# Mutations in a nanobody against an actinomycete acyltransferase

The target was an acyltransferase from Actinomycetes, possibly a single domain of it: MSVQYARCIEVGRGFYLGDRSRVLALSLDGIRIGDRVTIRENAWIQCASSPYNPGQSLSIGEGTYIGPYSVIGVGGPIEIGPRCQFGAGVTLIAENHDVTEAGVSASEVTRRGISIGSGTWIGHRATVLDGVTLGSNCVVGAGAVVTKSFPDGSTLVGVPARRIDRGATDGV

The starting nanobody (VHH), numbered sequentially along the chain: QVQLQESGGGLVQAGGSLRLSCAASGNISSFFMLGWYRQAPGKEREFVAGIVYDDPLYADSVKGRFTISRDNAKNTVYLQMNSLKPEDTAVYYCAALEGVGTERYWGQGTQVTVSS

A model of the two together, with the target as the first chain:
Amino acid sequence: MSVQYARCIEVGRGFYLGDRSRVLALSLDGIRIGDRVTIRENAWIQCASSPYNPGQSLSIGEGTYIGPYSVIGVGGPIEIGPRCQFGAGVTLIAENHDVTEAGVSASEVTRRGISIGSGTWIGHRATVLDGVTLGSNCVVGAGAVVTKSFPDGSTLVGVPARRIDRGATDGV
Amino acid sequence: QVQLQESGGGLVQAGGSLRLSCAASGNISSFFMLGWYRQAPGKEREFVAGIVYDDPLYADSVKGRFTISRDNAKNTVYLQMNSLKPEDTAVYYCAALEGVGTERYWGQGTQVTVSS
């Protein structure tokens, strides 16, 4: 595993960082990791897209489990509540570029951040995009792409993700 | 409690230069982050430049034009702003963070206006 700028990281007791994970911790407010957080193998945490473009901050609440091959791209602040569970290959990207008639703008970047409430479960290979606030105790189906915010207790599926009634039987 | 006071703002023509200063009441040599944010009317406050421990960092929009530095003996942080553009017009705020996860302190702000 590789940890760059480890001085920017404050960790609680029992933190596990799996083999071959990469952390670039350079950020304006640092990285705070609670007690008994698990980040599995081959994770990629990037708080700066380059040495000259730092992200704001990352916080991960106590007891949260992040599956292998997960990607956390910090532009705006990312706040993950306690006791969340992420499947393998989950992607959080708190940065977005504008697309205009002239193409992708390098200077028009949004960094609103991502917030995930406590106890939320995020299925394998799901993606959460910049500006999203998910409440507590949400369930995000495998492969879903969450592009907007949802309140506590939401069950989300699809691309783009939509809230469904728990009575639905479509394989979430 | 850390108090921060900015100075050096003003009106300048495009292409000109200004140097902002931020005097701190505490010992800045041990701070996690010292830097500058700015807020243009109708926009959110955005990062401009900062020193995280000993590493200077810059927003893409100011890289190559602005230089951050500090003088620990004077407890002062500087922002040298060169090649100013009208889009640099904003209130500039000094910011400090004593440690990871601690409260961020802000100055009162200083106005920078860049005319074309």
């Amino acid at each position: 595993m590789s940890v760059q700028y480890a001085r920017c990281i404050e960790v609680g007791r029992g933190f596990y960082l799996g083999d071959r994970s990469r952390v670039l911790a350079l950020s304006l407010d640092g990285i705070r990791i609670g007690d008994r957080v698990t980040i599995r193998e081959n994770a990629w945490i990037q708080c700066a897209s380059s040495p000259y473009n730092p992200g704001q901050s990352l916080s991960i609440g106590e007891g949260t489990y992040i599956g292998p091959y997960s990607v956390i791209g910090v532009g705006g602040p990312i706040e993950i509540g306690p006791r969340c569970q992420f499947g393998a290959g989950v992607t959080l990207i708190a940065e977005n570029h504008d697309v205009t008639e002239a193409g992708v703008s390098a200077s028009e970047v949004t960094r609103r951040g991502i917030s995930i409430g406590s106890g939320t479960w995020i299925g394998h290979r799901a993606t959460v995009l910049d500006g999203v606030t998910l409440g507590s105790n949400c369930v995000v189906g495998a492969g879903a792409v969450v592009t907007k915010s949802f309140p506590d207790g939401s069950t989300l599926v699809g691309v783009p993700a939509r809230r469904i009634d728990r009575g639905a039987t479509d394989g979430v | 409690q850390v108090q921060l006071q900015e100075s050096g703002g003003g009106l300048v023509q495009a292409g000109g230069s200004l140097r902002l200063s931020c005097a701190a009441s505490g010992n800045i040599s041990s701070f996690f982050m010292l830097g500058w944010y700015r807020q243009a009317p109708g926009k959110e406050r955005e990062f401009v430049a900062g020193i995280v421990y000993d590493d200077p960092l810059y927003a893409d929009s100011v890289k190559g034009r602005f230089t951050i530095s500090r003088d620990n003996a004077k407890n002062t942080v500087y922002l040298q702003m060169n090649s100013l553009k009208p889009e640099d017009t904003a209130v500039y705020y000094c910011a400090a963070l004593e440690g990871v996860g601690t409260e961020r302190y802000w100055g009162q702000g200083t106005q920078v206006t860049v005319s074309s």

All structures and outcomes here were predicted by computation, and none was measured in an experiment.

Step 1. The starting design received two mutations, F32W in CDR1 and R104S in CDR3, and became a poorer predicted binder. Binder Phe32 had rested against target Cys8, Asp29 and Gly30, while binder Arg104 had formed a salt bridge with Asp29. The variant could not be placed reliably on the target, so its contacts were unknown. Tryptophan may have been too bulky, and serine lacked the charge for a salt bridge, but the two effects could not be separated. Neither mutation was kept.

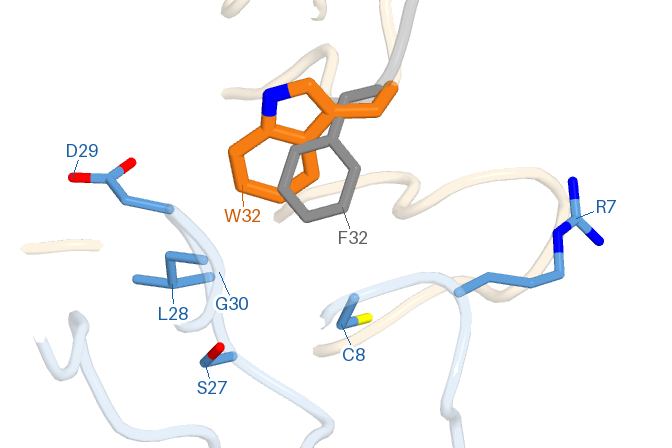
F32W is overlaid on the earlier pose near target Cys8, Asp29 and Gly30, with the old side chain gray, the new one orange and the target residues blue. Only one of the repeated predictions is pictured each time, with dashes for its possible hydrogen bonds; the text counts only contacts that most of the models share.

Step 2. V100Y, in CDR3, scored below the starting design and was dropped. The binder's valine had fitted against target Cys8, Glu10 and Gly30, whereas the tyrosine variant had no dependable binding geometry. A compact, branched side chain may have suited this spot because the loop lay too close to the target to admit a large ring.

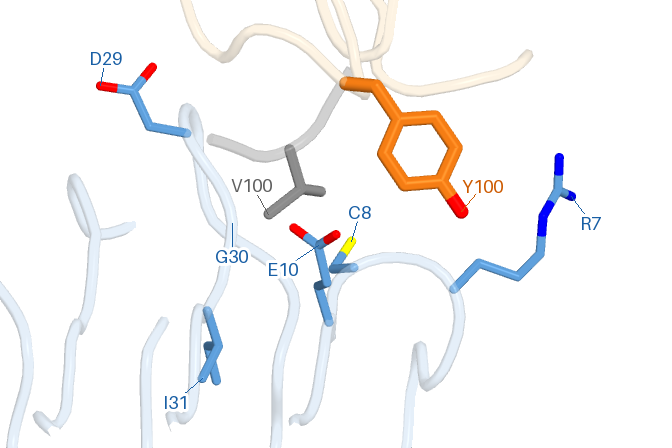
V100Y is superimposed on the earlier pose beside target Cys8, Glu10 and Gly30.

Step 3. The CDR2 mutation L57N gave a poorer predicted binder than the starting design. Binder Leu57 had lain against target Leu26 and Pro54, two nonpolar residues. With asparagine, the arrangement of the complex was uncertain. Its amide, although close to leucine in size, probably paid a cost for leaving water to face a surface with few hydrogen-bond partners. Leucine stayed.

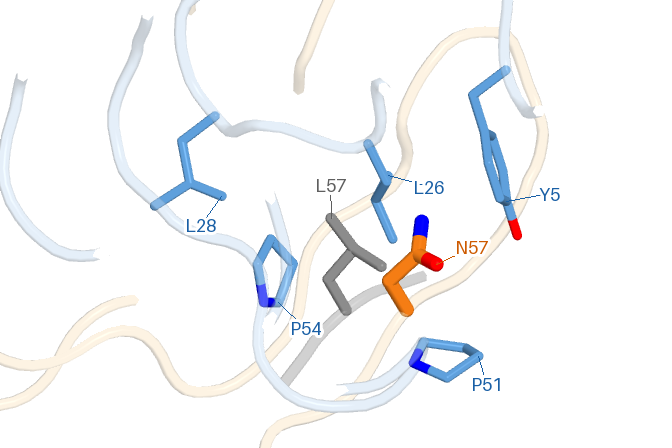
L57N is shown with target Leu26, Leu28, Pro51 and Pro54.

Step 4. With Y53F in CDR2, the nanobody scored below the starting design, so tyrosine was retained. Binder Tyr53 had leaned on target Arg7. Phenylalanine preserved the ring and removed only the hydroxyl, yet no trustworthy model of the complex emerged. This suggested that a polar group at the far end of the side chain was useful, although the starting contacts showed only packing.

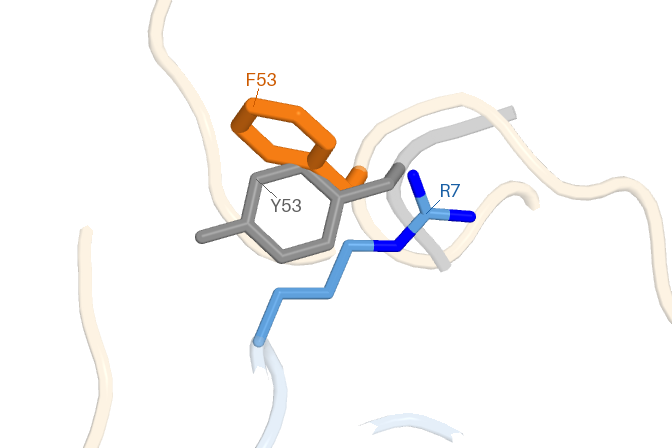
Y53F is shown next to target Arg7.

Step 5. L57T, in CDR2, made a poorer predicted binder than the starting design and was discarded. Threonine replaced the leucine that had covered target Leu26 and Pro54, and the variant's position on the target was unresolved. Being shorter and partly polar, threonine probably covered this patch less well. Together with the asparagine result, this pointed to a need for hydrophobic bulk at binder position 57.

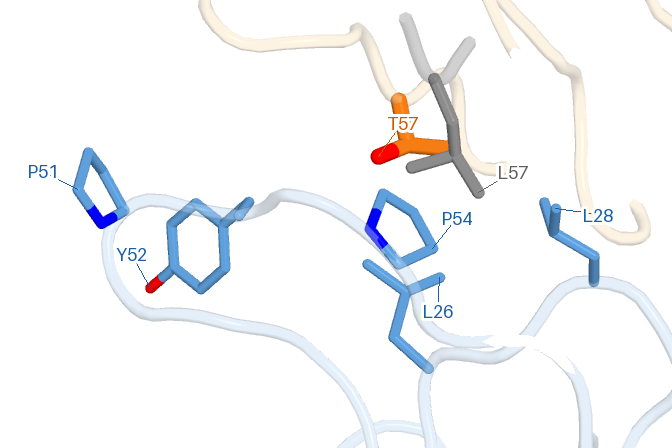
L57T appears alongside target Leu26, Pro51 and Pro54.

Step 6. D55E, in CDR2, scored above the starting design. Binder Asp55 had only grazed target Tyr5, whereas Glu55 packed against it, and binder Val52 also gained a contact with target Leu28. The charge was unchanged, so the likely benefit was the extra methylene group, which offered more nonpolar surface to the tyrosine. This variant became the best design so far.

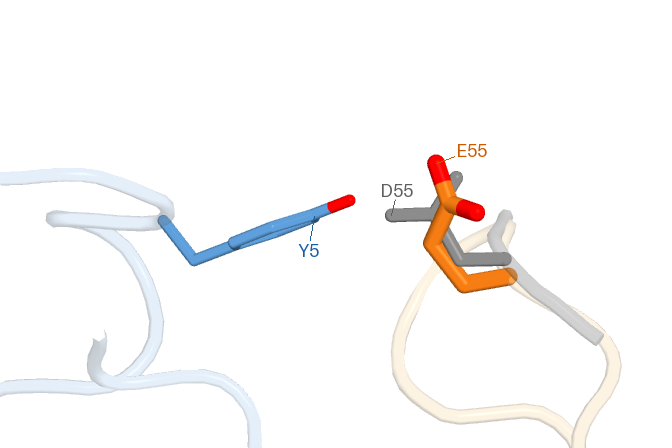
D55E is shown beside target Tyr5.

Step 7. Adding G101K in CDR3 produced a far poorer predicted binder than the best design so far. The backbone of binder Gly101 had been hydrogen-bonded to target Arg32, and the lysine variant could not be positioned with any certainty. A plausible cause was the arrival of a positive charge beside that arginine, which could have pushed the loop away and broken the backbone bond. The mutation was not kept.

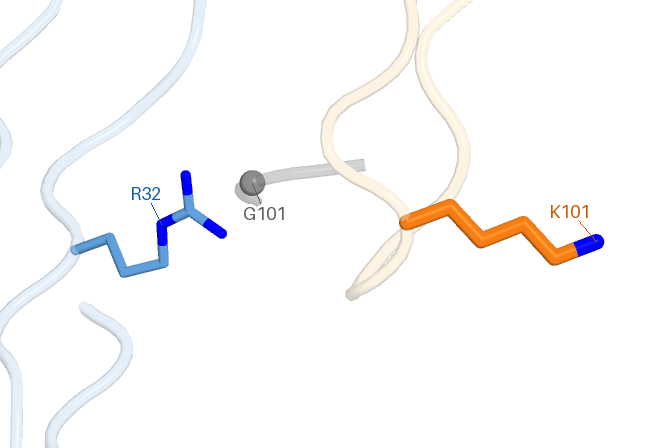
G101K is laid onto the earlier pose next to target Arg32.

Step 8. Y53H, in CDR2, scored below the best design so far and was set aside. In that design, binder Tyr53 both packed against target Arg7 and hydrogen-bonded to its backbone. Histidine yielded no reliable complex. Although polar, it may have been too short to reach the same backbone atoms. That reading also fitted phenylalanine, which had no side-chain group able to make the bond.

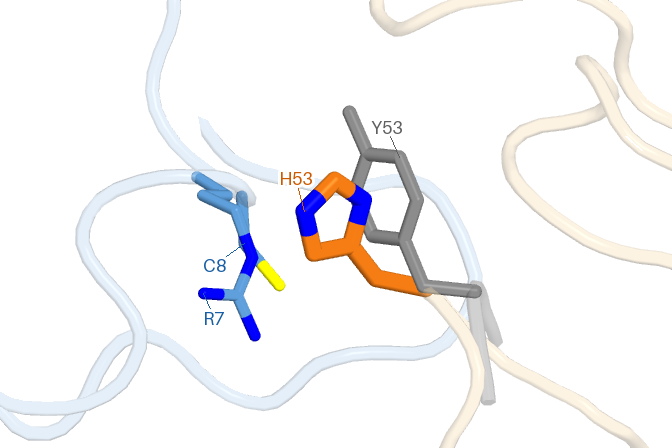
Y53H is shown with target Arg7 and Cys8.

Step 9. The CDR3 mutation R104L scored far below the best design so far. It removed the salt bridge between binder Arg104 and target Asp29, and left the binding mode undefined. Leucine could offer the carboxylate neither an opposite charge nor a side-chain hydrogen bond. As a single mutation, it gave more direct evidence than step 1 that the arginine mattered, probably through this ion pair. Arg104 was retained.

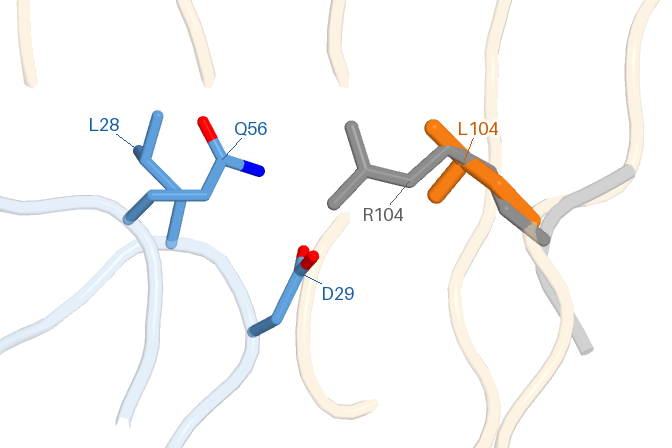
R104L is overlaid on the earlier pose near target Leu28, Asp29 and Gln56.

Step 10. F32W in CDR1 and L97P in CDR3 together made a far poorer predicted binder than the best design so far. Binder Phe32 had touched target Cys8, Asp29 and Gly30, and binder Leu97 had also lain against Asp29. No credible placement was found for the double mutant. The larger ring may have crowded the site, while proline, with its restricted backbone and missing amide hydrogen, may have distorted the base of CDR3. Either or both could have been responsible, and both were dropped.

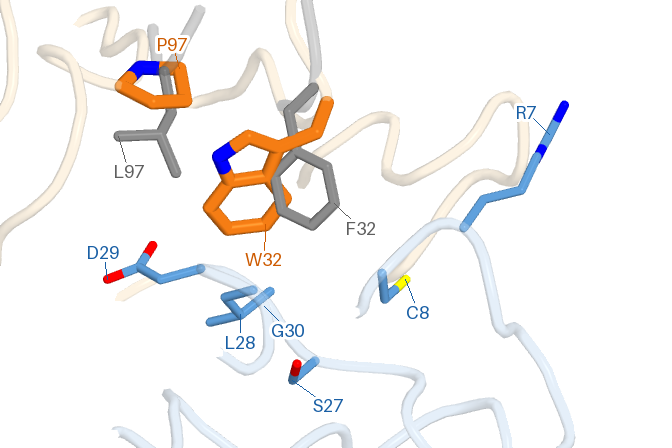
F32W and L97P are superimposed on the earlier pose near target Cys8, Leu28, Asp29 and Gly30.

Step 11. E55I, in CDR2, scored about level with the best design so far. Binder Glu55 had packed against target Tyr5, and isoleucine kept that contact while adding one with target Leu26. The negative charge therefore seemed dispensable, consistent with packing as the source of the gain in step 6. The added contact brought no clear advantage, and Glu55 was carried forward.

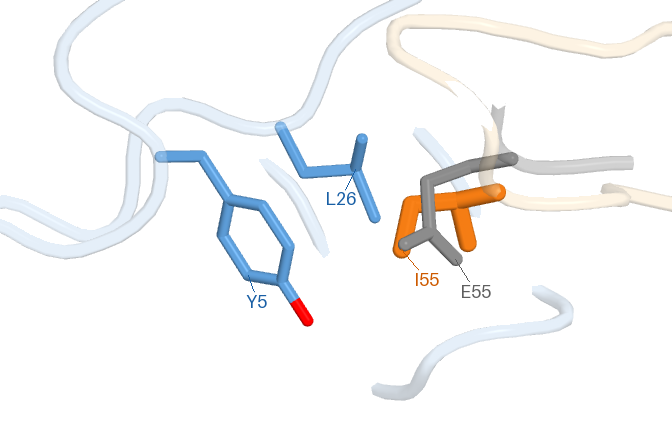
E55I is shown with target Tyr5 and Leu26.

Step 12. With F32Y in CDR1, the nanobody was a far better predicted binder than the best design so far. Binder Tyr32 preserved the ring's contacts with target Cys8, Asp29 and Gly30 and added hydrogen bonds to the backbone of target Ser27 and Gly30. A hydroxyl able to both donate and accept a hydrogen bond apparently matched the backbone groups of this target loop, with little added bulk. Binder Val52 lost its contact with target Leu28, but any cost was outweighed. F32Y joined D55E in the best design so far.

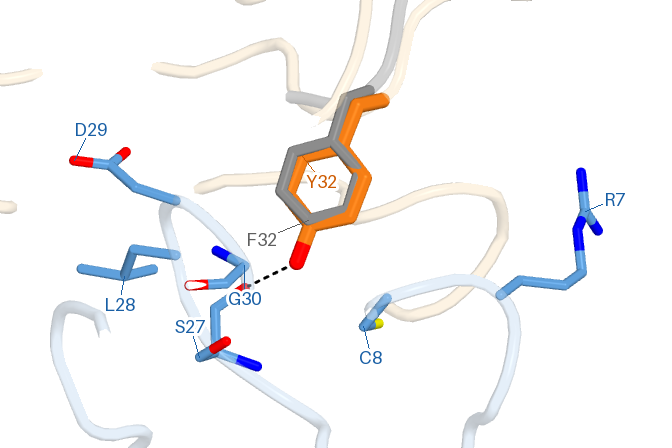
F32Y is shown among target Cys8, Ser27, Asp29 and Gly30.

Step 13. Y32W, at the same CDR1 position, scored far below the best design so far. The tyrosine had combined packing with hydrogen bonds to target Ser27 and Gly30, whereas the tryptophan variant had no well-defined place on the target. The indole lacked the hydroxyl and was probably too wide for the site. This agreed with the earlier double mutants containing Trp32, without establishing how much it had contributed to them. Tyr32 stayed.

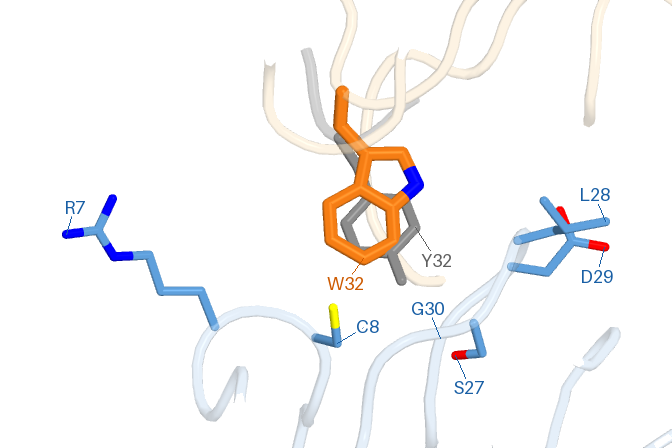
Y32W appears with target Cys8, Ser27, Asp29 and Gly30.

Step 14. M33F, in CDR1, gave a better predicted binder than the best design so far and was kept. Both the old methionine and the new phenylalanine only brushed target Leu28, so the direct contacts did not explain the result. In the binder's framework, Phe47 gained a contact with target Pro54, and Asp60 replaced Lys63 against target Tyr52. The rigid ring may have altered packing within the nanobody and thereby adjusted how it sat on the target.

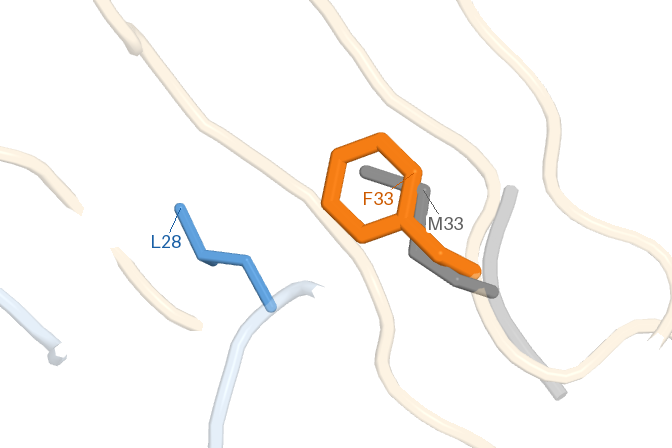
M33F is shown near target Leu28.

Step 15. Y53R in CDR2 was combined with G101Y in CDR3, and the pair scored above the best design so far. Binder Tyr53 had at this stage only packed against target Arg7. Arg53 kept that contact and hydrogen-bonded to the Arg7 backbone, although it brought two positive charges close together. Binder Gly101 had by now been making only slight contact with target Asp29 and Arg32. Tyr101 packed against target Arg32, Ser57 and Ser59, and its backbone formed hydrogen bonds with Arg32 and with the backbone of Asp29. Elsewhere, binder Leu57 reached target Pro51, and binder Tyr58 gained a backbone-to-backbone hydrogen bond with Pro51 and a contact with target Tyr52, which binder Asp60 no longer touched. Arginine plausibly supplied the long polar reach that phenylalanine and histidine had lacked, while tyrosine could lie along Arg32 without lysine's positive charge. Neither mutation was tested alone, so the gain belonged to the pair, and both were carried forward.

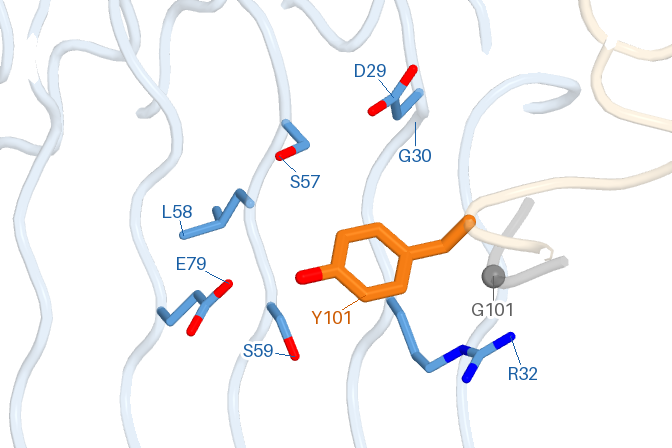
G101Y is shown with target Asp29, Arg32, Ser57 and Ser59.

Step 16. L57E in CDR2, together with R104N in CDR3, yielded a far poorer predicted binder than the best design so far. Binder Leu57 had covered target Leu26, Pro51 and Pro54, and binder Arg104 had paired with target Asp29. The modelled complex was too uncertain for new contacts to be assigned. Glutamate would have put a charge on a nonpolar patch, and the short, neutral asparagine could not form a salt bridge. Both explanations matched earlier single mutations at these positions, but their shares were unknown. Neither change was kept.

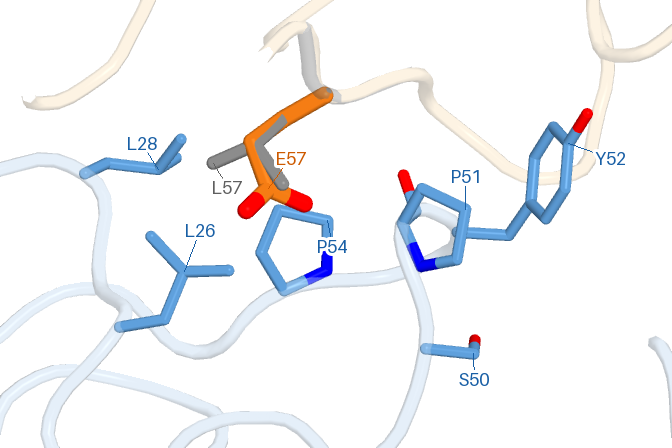
L57E is laid onto the earlier pose beside target Leu26, Pro51 and Pro54.

Step 17. The CDR1 reversion Y32F scored far below the best design so far. Binder Phe32 still packed against target Cys8, Asp29 and Gly30, but the hydrogen bonds to Ser27 and Gly30 were gone. Binder Arg53 also lost its bond to the backbone of target Arg7, binder Tyr58 its backbone bond with target Asn53, and binder Val100 its contact with target Ile9. Since only a hydroxyl had been removed, that group appeared to help hold the wider interface in register. Tyr32 was retained.

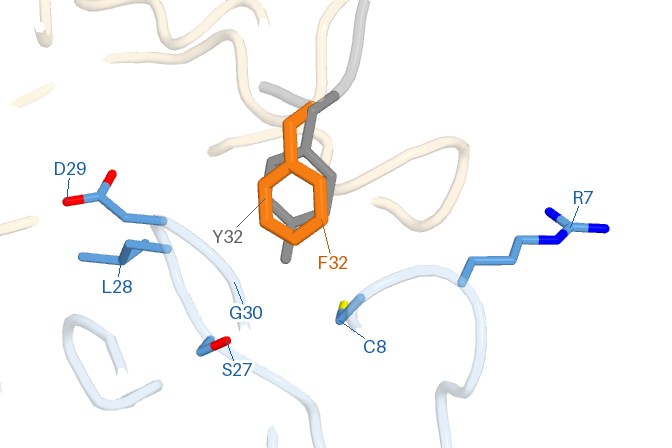
Y32F is shown among target Cys8, Ser27, Asp29 and Gly30.

The best design overall came from step 15 and carried F32Y, M33F, Y53R, D55E and G101Y. It was a far better predicted binder than the starting nanobody, and its interface was modelled with confidence.

Its sequence was: QVQLQESGGGLVQAGGSLRLSCAASGNISSFYFLGWYRQAPGKEREFVAGIVRDEPLYADSVKGRFTISRDNAKNTVYLQMNSLKPEDTAVYYCAALEGVYTERYWGQGTQVTVSS

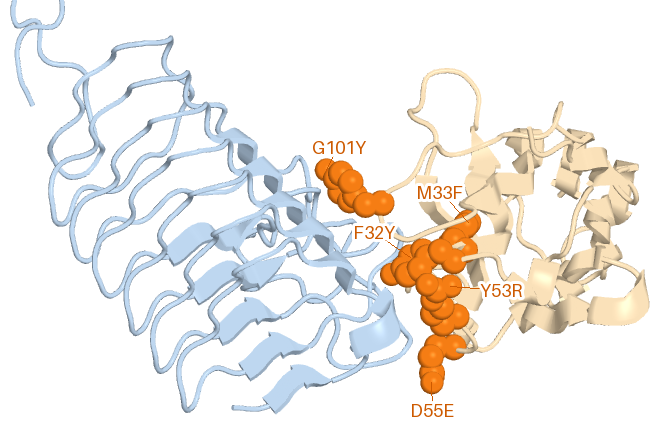
The final complex is shown with the target pale blue, the binder pale orange and the side chains that differ from the start as orange spheres.

Against this target, the predictions favored a binder anchored on the target loop from Ser27 to Gly30. The clearest preference was for tyrosine at binder position 32, with its ring against the target and its hydroxyl bonded to the loop's backbone. Around it, they favored arginine at 104 to pair with target Asp29, and a compact valine at 100 against target Cys8, Ile9, Glu10 and Gly30. On a second patch, formed by target Leu26, Pro51 and Pro54, they preferred hydrophobic leucine at binder position 57.

Other positions allowed more choice. At binder position 55, the predictions favored a side chain that packed against target Tyr5, with glutamate and isoleucine serving about equally. Phenylalanine was preferred to methionine at 33, perhaps indirectly. A long hydrogen-bonding side chain at 53, reaching the backbone of target Arg7, and an uncharged aromatic one at 101, beside target Arg32, were favored as the combination of Arg53 and Tyr101.

The predictions disfavored tryptophan or loss of the hydroxyl at binder position 32, phenylalanine or histidine at 53, polar replacements at 57, a bulky ring at 100, lysine at 101, and loss of the positive charge at 104. Proline at 97 remained suspect, although it was tried only alongside another mutation.